User: The target is a gamma-glutamylcyclotransferase family protein from the mimosoid clade, possibly just one domain.

Target sequence: MVLTKVKMSELDVEVAGGKLDLIYTYGTLKKGFPNHHVLEDMIGKNDAVFRGSCMTIEQYPLVCGLYGVPYMIHLPGSGNRIKGELYGVTSRGLPQLDELEGLTMKHYERHRVRVAMEEGSAEELEAEAYFAHGSYGEALWKKRGQLGMSEYRLEDALDYMKMEQRAQYKSVVHELFEFVGSAPTNSGD

Starting minibinder, 64 residues: NKLTPAQEARVRRRLDFIADHNPSNRRVFRTGLAGMTPEEYKRNMDVLDEAEAKLKQKLKESAQ

The two are predicted to dock like this:
């Protein structure tokens, strides 16, 4: 239990009011991506700090759903090791990310993820990441042919559409259920 | 080959994204670019420039 021991051993900086939660991001929150301004604002308020680029230790599916939105799916052992970024986030800041990721709408859910830092010591850390909610995630993986990416790249973000730009103003979760419910007939792989 | 109307619309949306988010083109729209190293900045610029070229080529080929 590396992160618990790090918490107990004070290896990560403990700030007044609590310790930082480690959040791994692989999608639109990354530097240079459409929603990074949320993390920039949090960093300016001392609610987040960039820790570095990293990769997941486990393999996970990573696919795009609707509107160019990326989904890591909680099926460890499938897909690829995923390239991403690690942030430390305060307990004050974490609800802002949860709201963005639509946890109350069951768009995403947080699960633990182990990561290896790409630079320096290749240190292994336990973090949390926003995964596709379990209600549709596996179905989305199947709908996308079980062919995952190893990185949500800037080219993938070209299809990203903000909610204001979408033709339909209904819940993206509702649209995802409709999308995956149209799964092709079982081909008998 | 010819793009369908839906495919062409997607290409044009992607070009609009690039116009709004390429670091070399949008200093006033640099939200999301703070904290980038010079290397990250150049990498993003090169990626978006290459994507733009490919998309414009697709439109050119579709018009033939």

Where does it sit?

Advisor: Its two helices and connecting loop meet the target's Lys31–Pro34 loop and Leu154–Lys162 stretch, where hydrophobic side chains lie beside charged ones. All structures and binding outcomes here are computed, not measured.

User: Is the F17W/E40D candidate predicted to bind more strongly or weakly than the start?

Advisor: Far more weakly, with no reliable pose. The binder's first-helix Phe17 rests against target Pro34, Ala157 and Leu158, while its second-helix Glu40 pairs with target Lys31. Tryptophan may be too bulky, or aspartate too short.

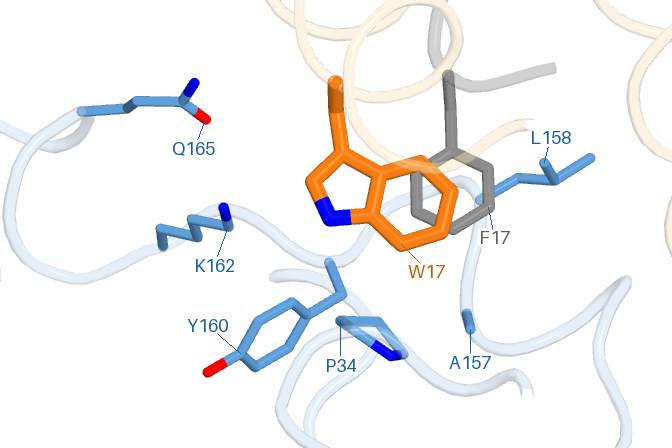
F17W near target Pro34, Ala157 and Leu158, with the old side chain gray, the new orange and target residues blue. Only one of the repeated predictions is pictured each time, with dashes for its possible hydrogen bonds; the text goes by what most predictions agree on, which may be fewer bonds.

User: Does F17D/L48G bind less well?

Advisor: Yes, far less well in prediction, and its placement is uncertain. It puts charge at a hydrophobic contact and removes the second-helix leucine touching target Leu154. Either could be costly.

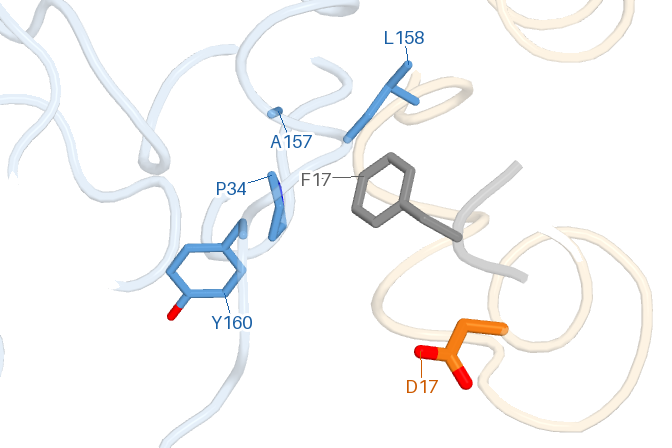
F17D overlaid on the earlier pose, near target Pro34 and Leu158.

User: How does G32R/G35K affect the favourability of binding?

Advisor: Predicted favourability drops sharply, and no dependable pose emerges. These loop glycines only graze target Glu40 and Lys31, respectively, so their flexibility or small size may be what matters.

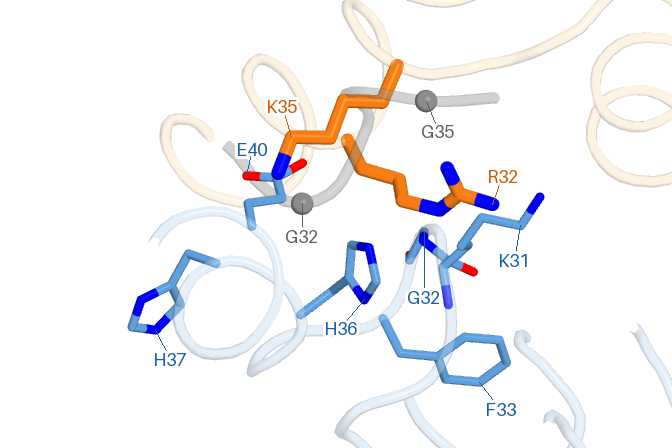
G32R/G35K overlaid on the earlier pose, near target Lys31 and Glu40.

User: With only R14K/L48Q changed, would binding stay the same?

Advisor: No, it is expected to fall greatly, with the pose unresolved. First-helix Arg14 lies against target Leu158 and forms a salt bridge with Asp159. Lysine may reproduce that poorly, and polar glutamine may suit target Leu154 less than leucine does.

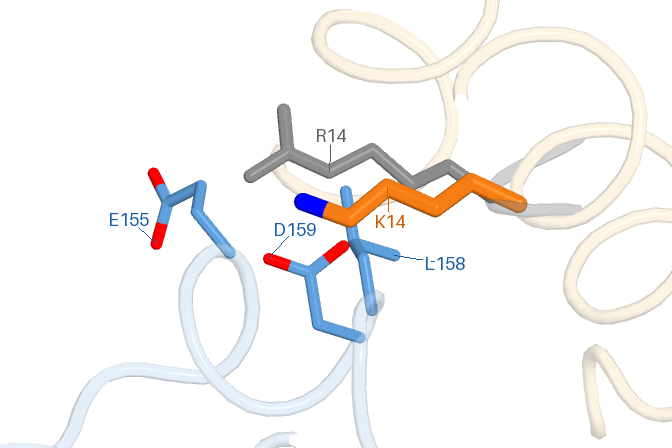
R14K overlaid on the earlier pose, near target Leu158 and Asp159.

User: Is H21L/N22R stronger or weaker?

Advisor: Far stronger in prediction, so it becomes the running best. Neither original first-helix residue holds a steady contact. Leu21 now brushes target Phe33, Pro34 and nearby leucines, while Arg22 makes no lasting contact. The pose shifts: binder Asn25 hydrogen-bonds to the target's Gly32 backbone, though binder Arg10 loses its bridge to target Asp159. Leucine plausibly suits this hydrophobic patch, but neither mutation is tested alone.

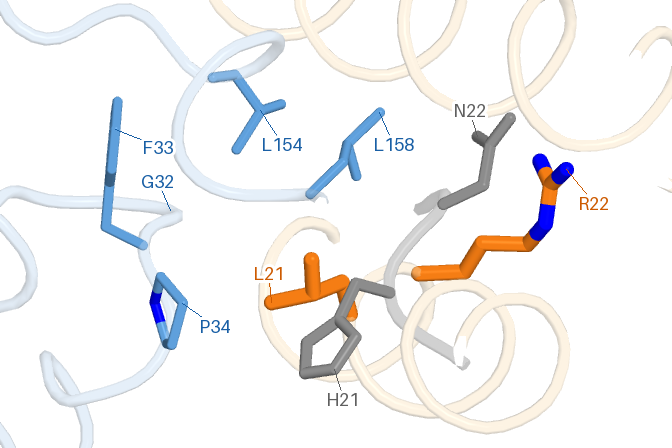
H21L/N22R near target Gly32, Phe33 and Pro34.

User: Does V28H/L48W bind less well than the running best?

Advisor: Yes, the prediction is much weaker. At the first helix's position 28, histidine keeps valine's contact with target His36 and trades target Glu40 for a hydrogen bond to the Gly32 backbone. Binder Trp48 reaches target Leu158 as well as Leu154. These contacts don't explain the loss.

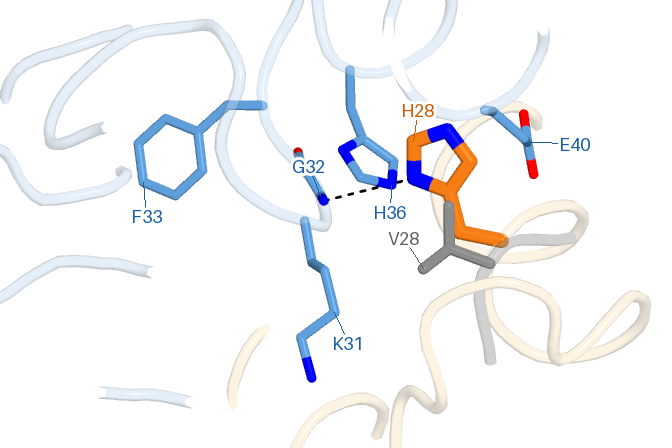
V28H near target Gly32, His36 and Glu40.

User: What does F17D/E40K do to favourability?

Advisor: Computed favourability falls steeply, leaving no trustworthy pose. Aspartate again replaces the binder's Phe17 ring, and lysine replaces the partner of target Lys31, probably turning attraction into repulsion.

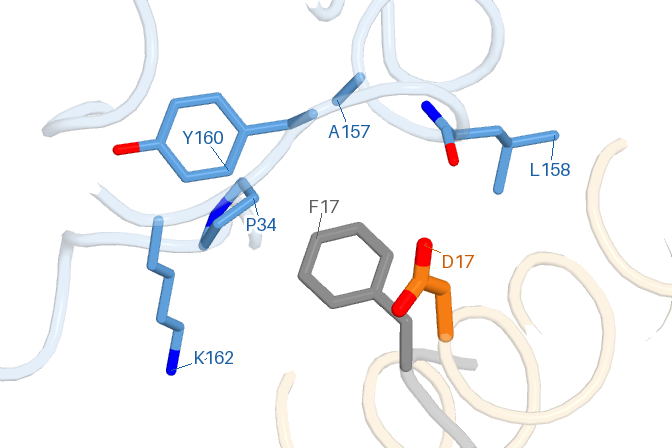
F17D near target Pro34, Leu158 and Tyr160.

User: Would F17R/V47F leave binding unchanged?

Advisor: No, predicted binding increases, making this the running best. Binder Arg17 gives up target Pro34 but keeps Leu158 and hydrogen-bonds to the Tyr160 backbone, despite the like charge of nearby Lys162. On the second helix, Phe47 adds target Leu158 to valine's contacts with Leu154 and Glu155. The binder's Arg10 bridge also returns. Fuller coverage of target Leu158 may help, though the credit can't be divided.

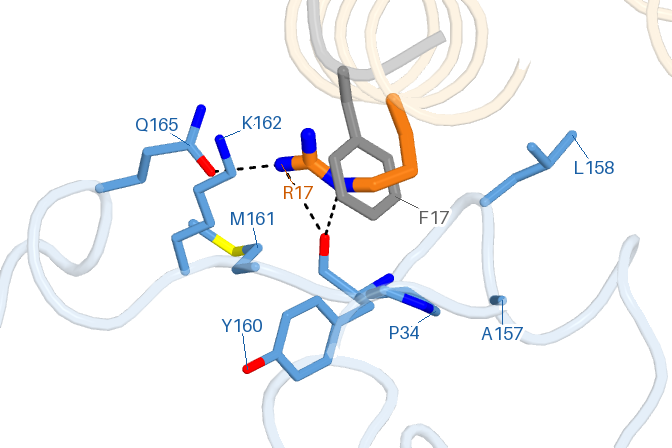
F17R near target Leu158, Tyr160 and Lys162.

User: Is N25E/A51W stronger or weaker?

Advisor: Much weaker, as modelled. Second-helix Trp51 meets target Glu155 and Leu158, which alanine hardly reaches, but binder Glu25 loses asparagine's hydrogen bond to target Gly32. The pose moves, separating binder Arg27 from target Glu40 and binder Leu48 from target Leu154. The new contacts apparently don't compensate.

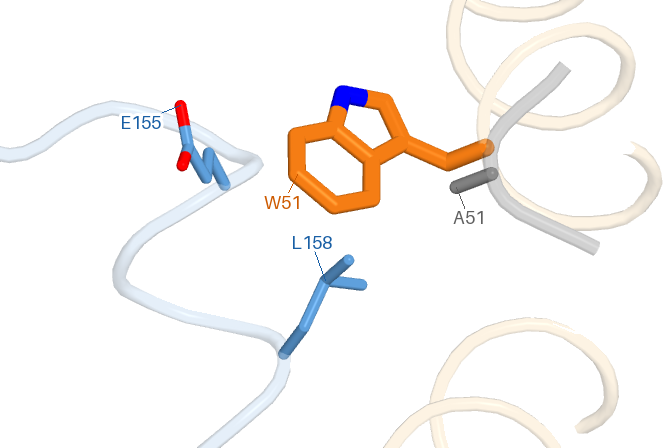
A51W near target Glu155 and Leu158.

User: Does R14V/N44F bind less well?

Advisor: Yes, it is predicted far weaker and cannot be placed reliably. Valine cannot form arginine's bridge to target Asp159, and phenylalanine may crowd target Leu154, where second-helix Asn44 sits.

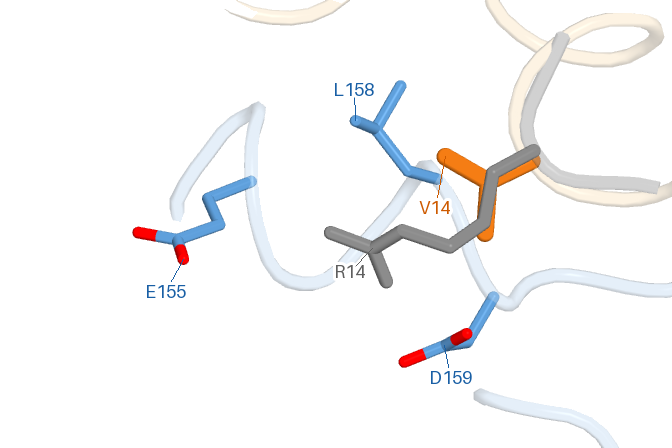
R14V overlaid on the earlier pose, near target Leu158 and Asp159.

User: How does R13D/G35S affect favourability?

Advisor: It goes down in the prediction. The binder's Ser35 gains a backbone hydrogen bond to target Lys31 and contact with Phe50. However, first-helix Asp13 scarcely reaches target Met161, where arginine rests, and the binder's Arg10 bridge disappears. Added negative charge near target Asp159 may contribute.

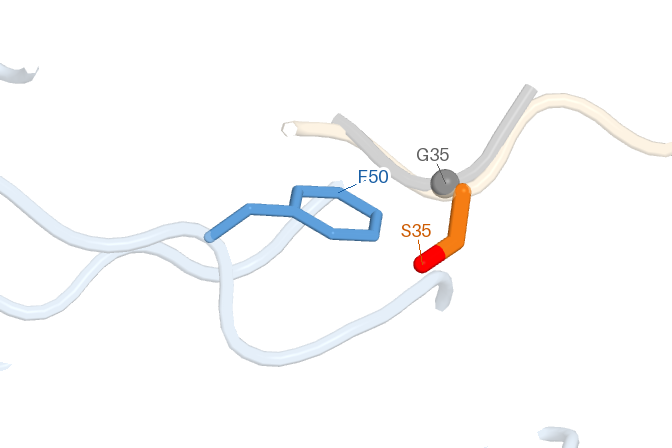
G35S near target Phe50.

User: With R14L/R27K as the only difference, would binding hold?

Advisor: No, a large decrease is predicted, with a different pose. Binder Leu14 touches target Glu155 instead of Leu158 and Asp159. First-helix Lys27 merely grazes target Glu164, abandoning arginine's bridge to target Glu40. Those salt bridges may help orient the helix.

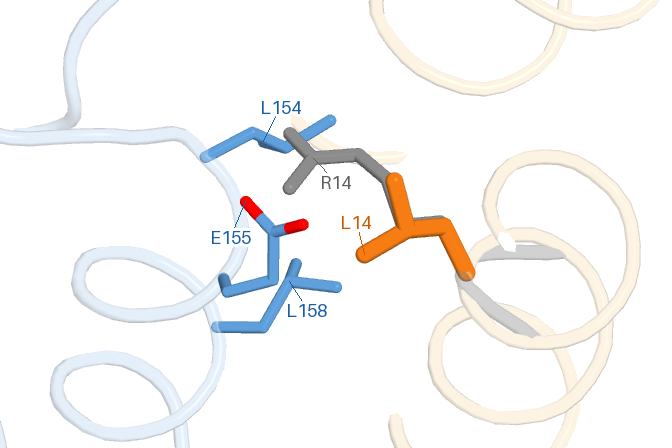
R14L near target Leu154, Glu155 and Leu158, with the old binder overlaid on the new pose.

User: Is A34V/K58A stronger or weaker?

Advisor: Neither: it is predicted about on par, and is not carried forward. In the binder's loop, Val34 keeps alanine's contacts with target Lys31 and Phe50, adding a backbone hydrogen bond to Lys31. Second-helix position 58 has no steady contact either way.

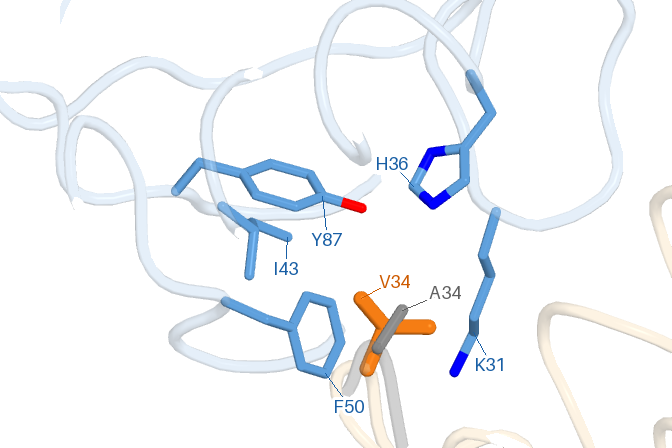
A34V near target Lys31 and Phe50.

User: Does E40M/N44H bind less well?

Advisor: No, about as well in prediction, so the running best stays. Binder Met40 lies against target Lys31 in place of the salt bridge, suggesting that bridge is replaceable. Histidine keeps asparagine's contact with target Leu154.

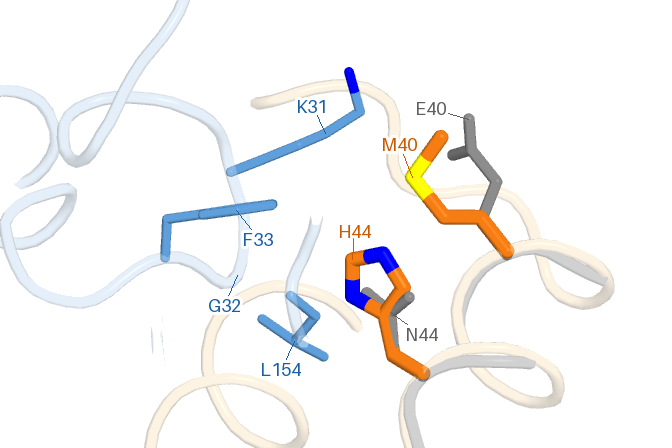
E40M/N44H near target Lys31 and Leu154.

User: What does L21A/N25R do to favourability?

Advisor: It is predicted to fall sharply. Binder Ala21 loses leucine's packing against target Phe33 and Pro34, while Arg25 hydrogen-bonds to the backbone of target Lys31 instead of Gly32. Either lost contact could matter.

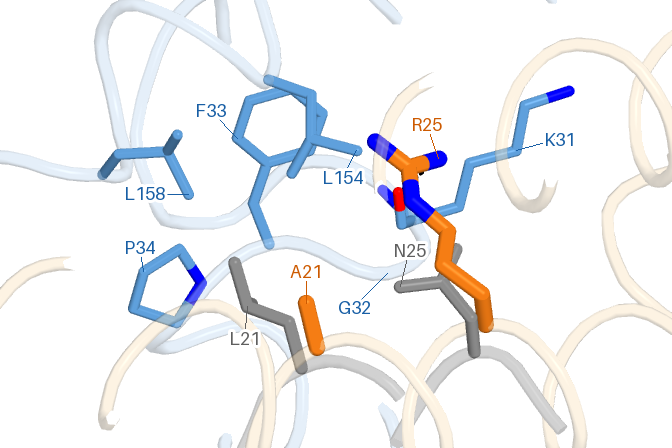
L21A/N25R near target Lys31, Gly32, Phe33 and Pro34.

User: Which design is best overall, and what does this target want?

Advisor: The best carries F17R/H21L/N22R/V47F and is predicted to bind far better than the start, with a confidently modelled interface.

Final sequence: NKLTPAQEARVRRRLDRIADLRPSNRRVFRTGLAGMTPEEYKRNMDFLDEAEAKLKQKLKESAQ

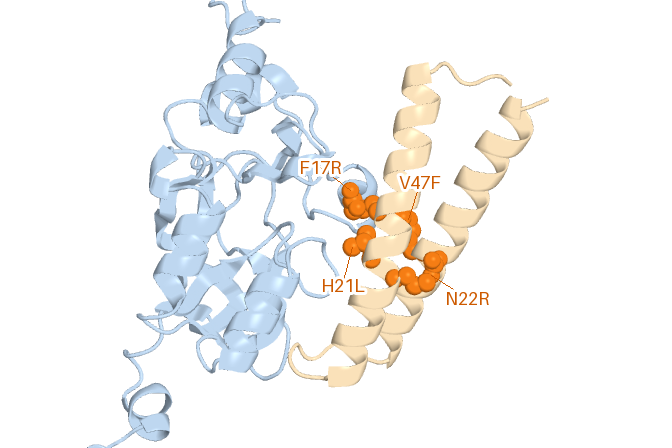
The final complex, with the target pale blue, the binder pale orange and mutated side chains as orange spheres.

Advisor: Mutations come in pairs, so individual preferences are inferences. The predictions favor hydrophobic cover: binder Leu21 on target Phe33 and Pro34, and binder Ile18, Phe47 and Leu48 over the target's Leu154 and Leu158 patch.

Around that, they favor binder Arg10 and Arg14 facing target Asp159, binder Arg27 facing target Glu40, and binder Arg13 along target Met161. Binder Arg17 and Asn25 supply hydrogen bonds to the target backbone, and binder position 40 accepts glutamate or methionine beside target Lys31.

In the binder, they argue against replacing Arg14, Asn25 or Leu48, shrinking Leu21, placing aspartate at 13 or 17, putting long basic residues in place of the loop glycines, and introducing tryptophan at 17, 48 or 51.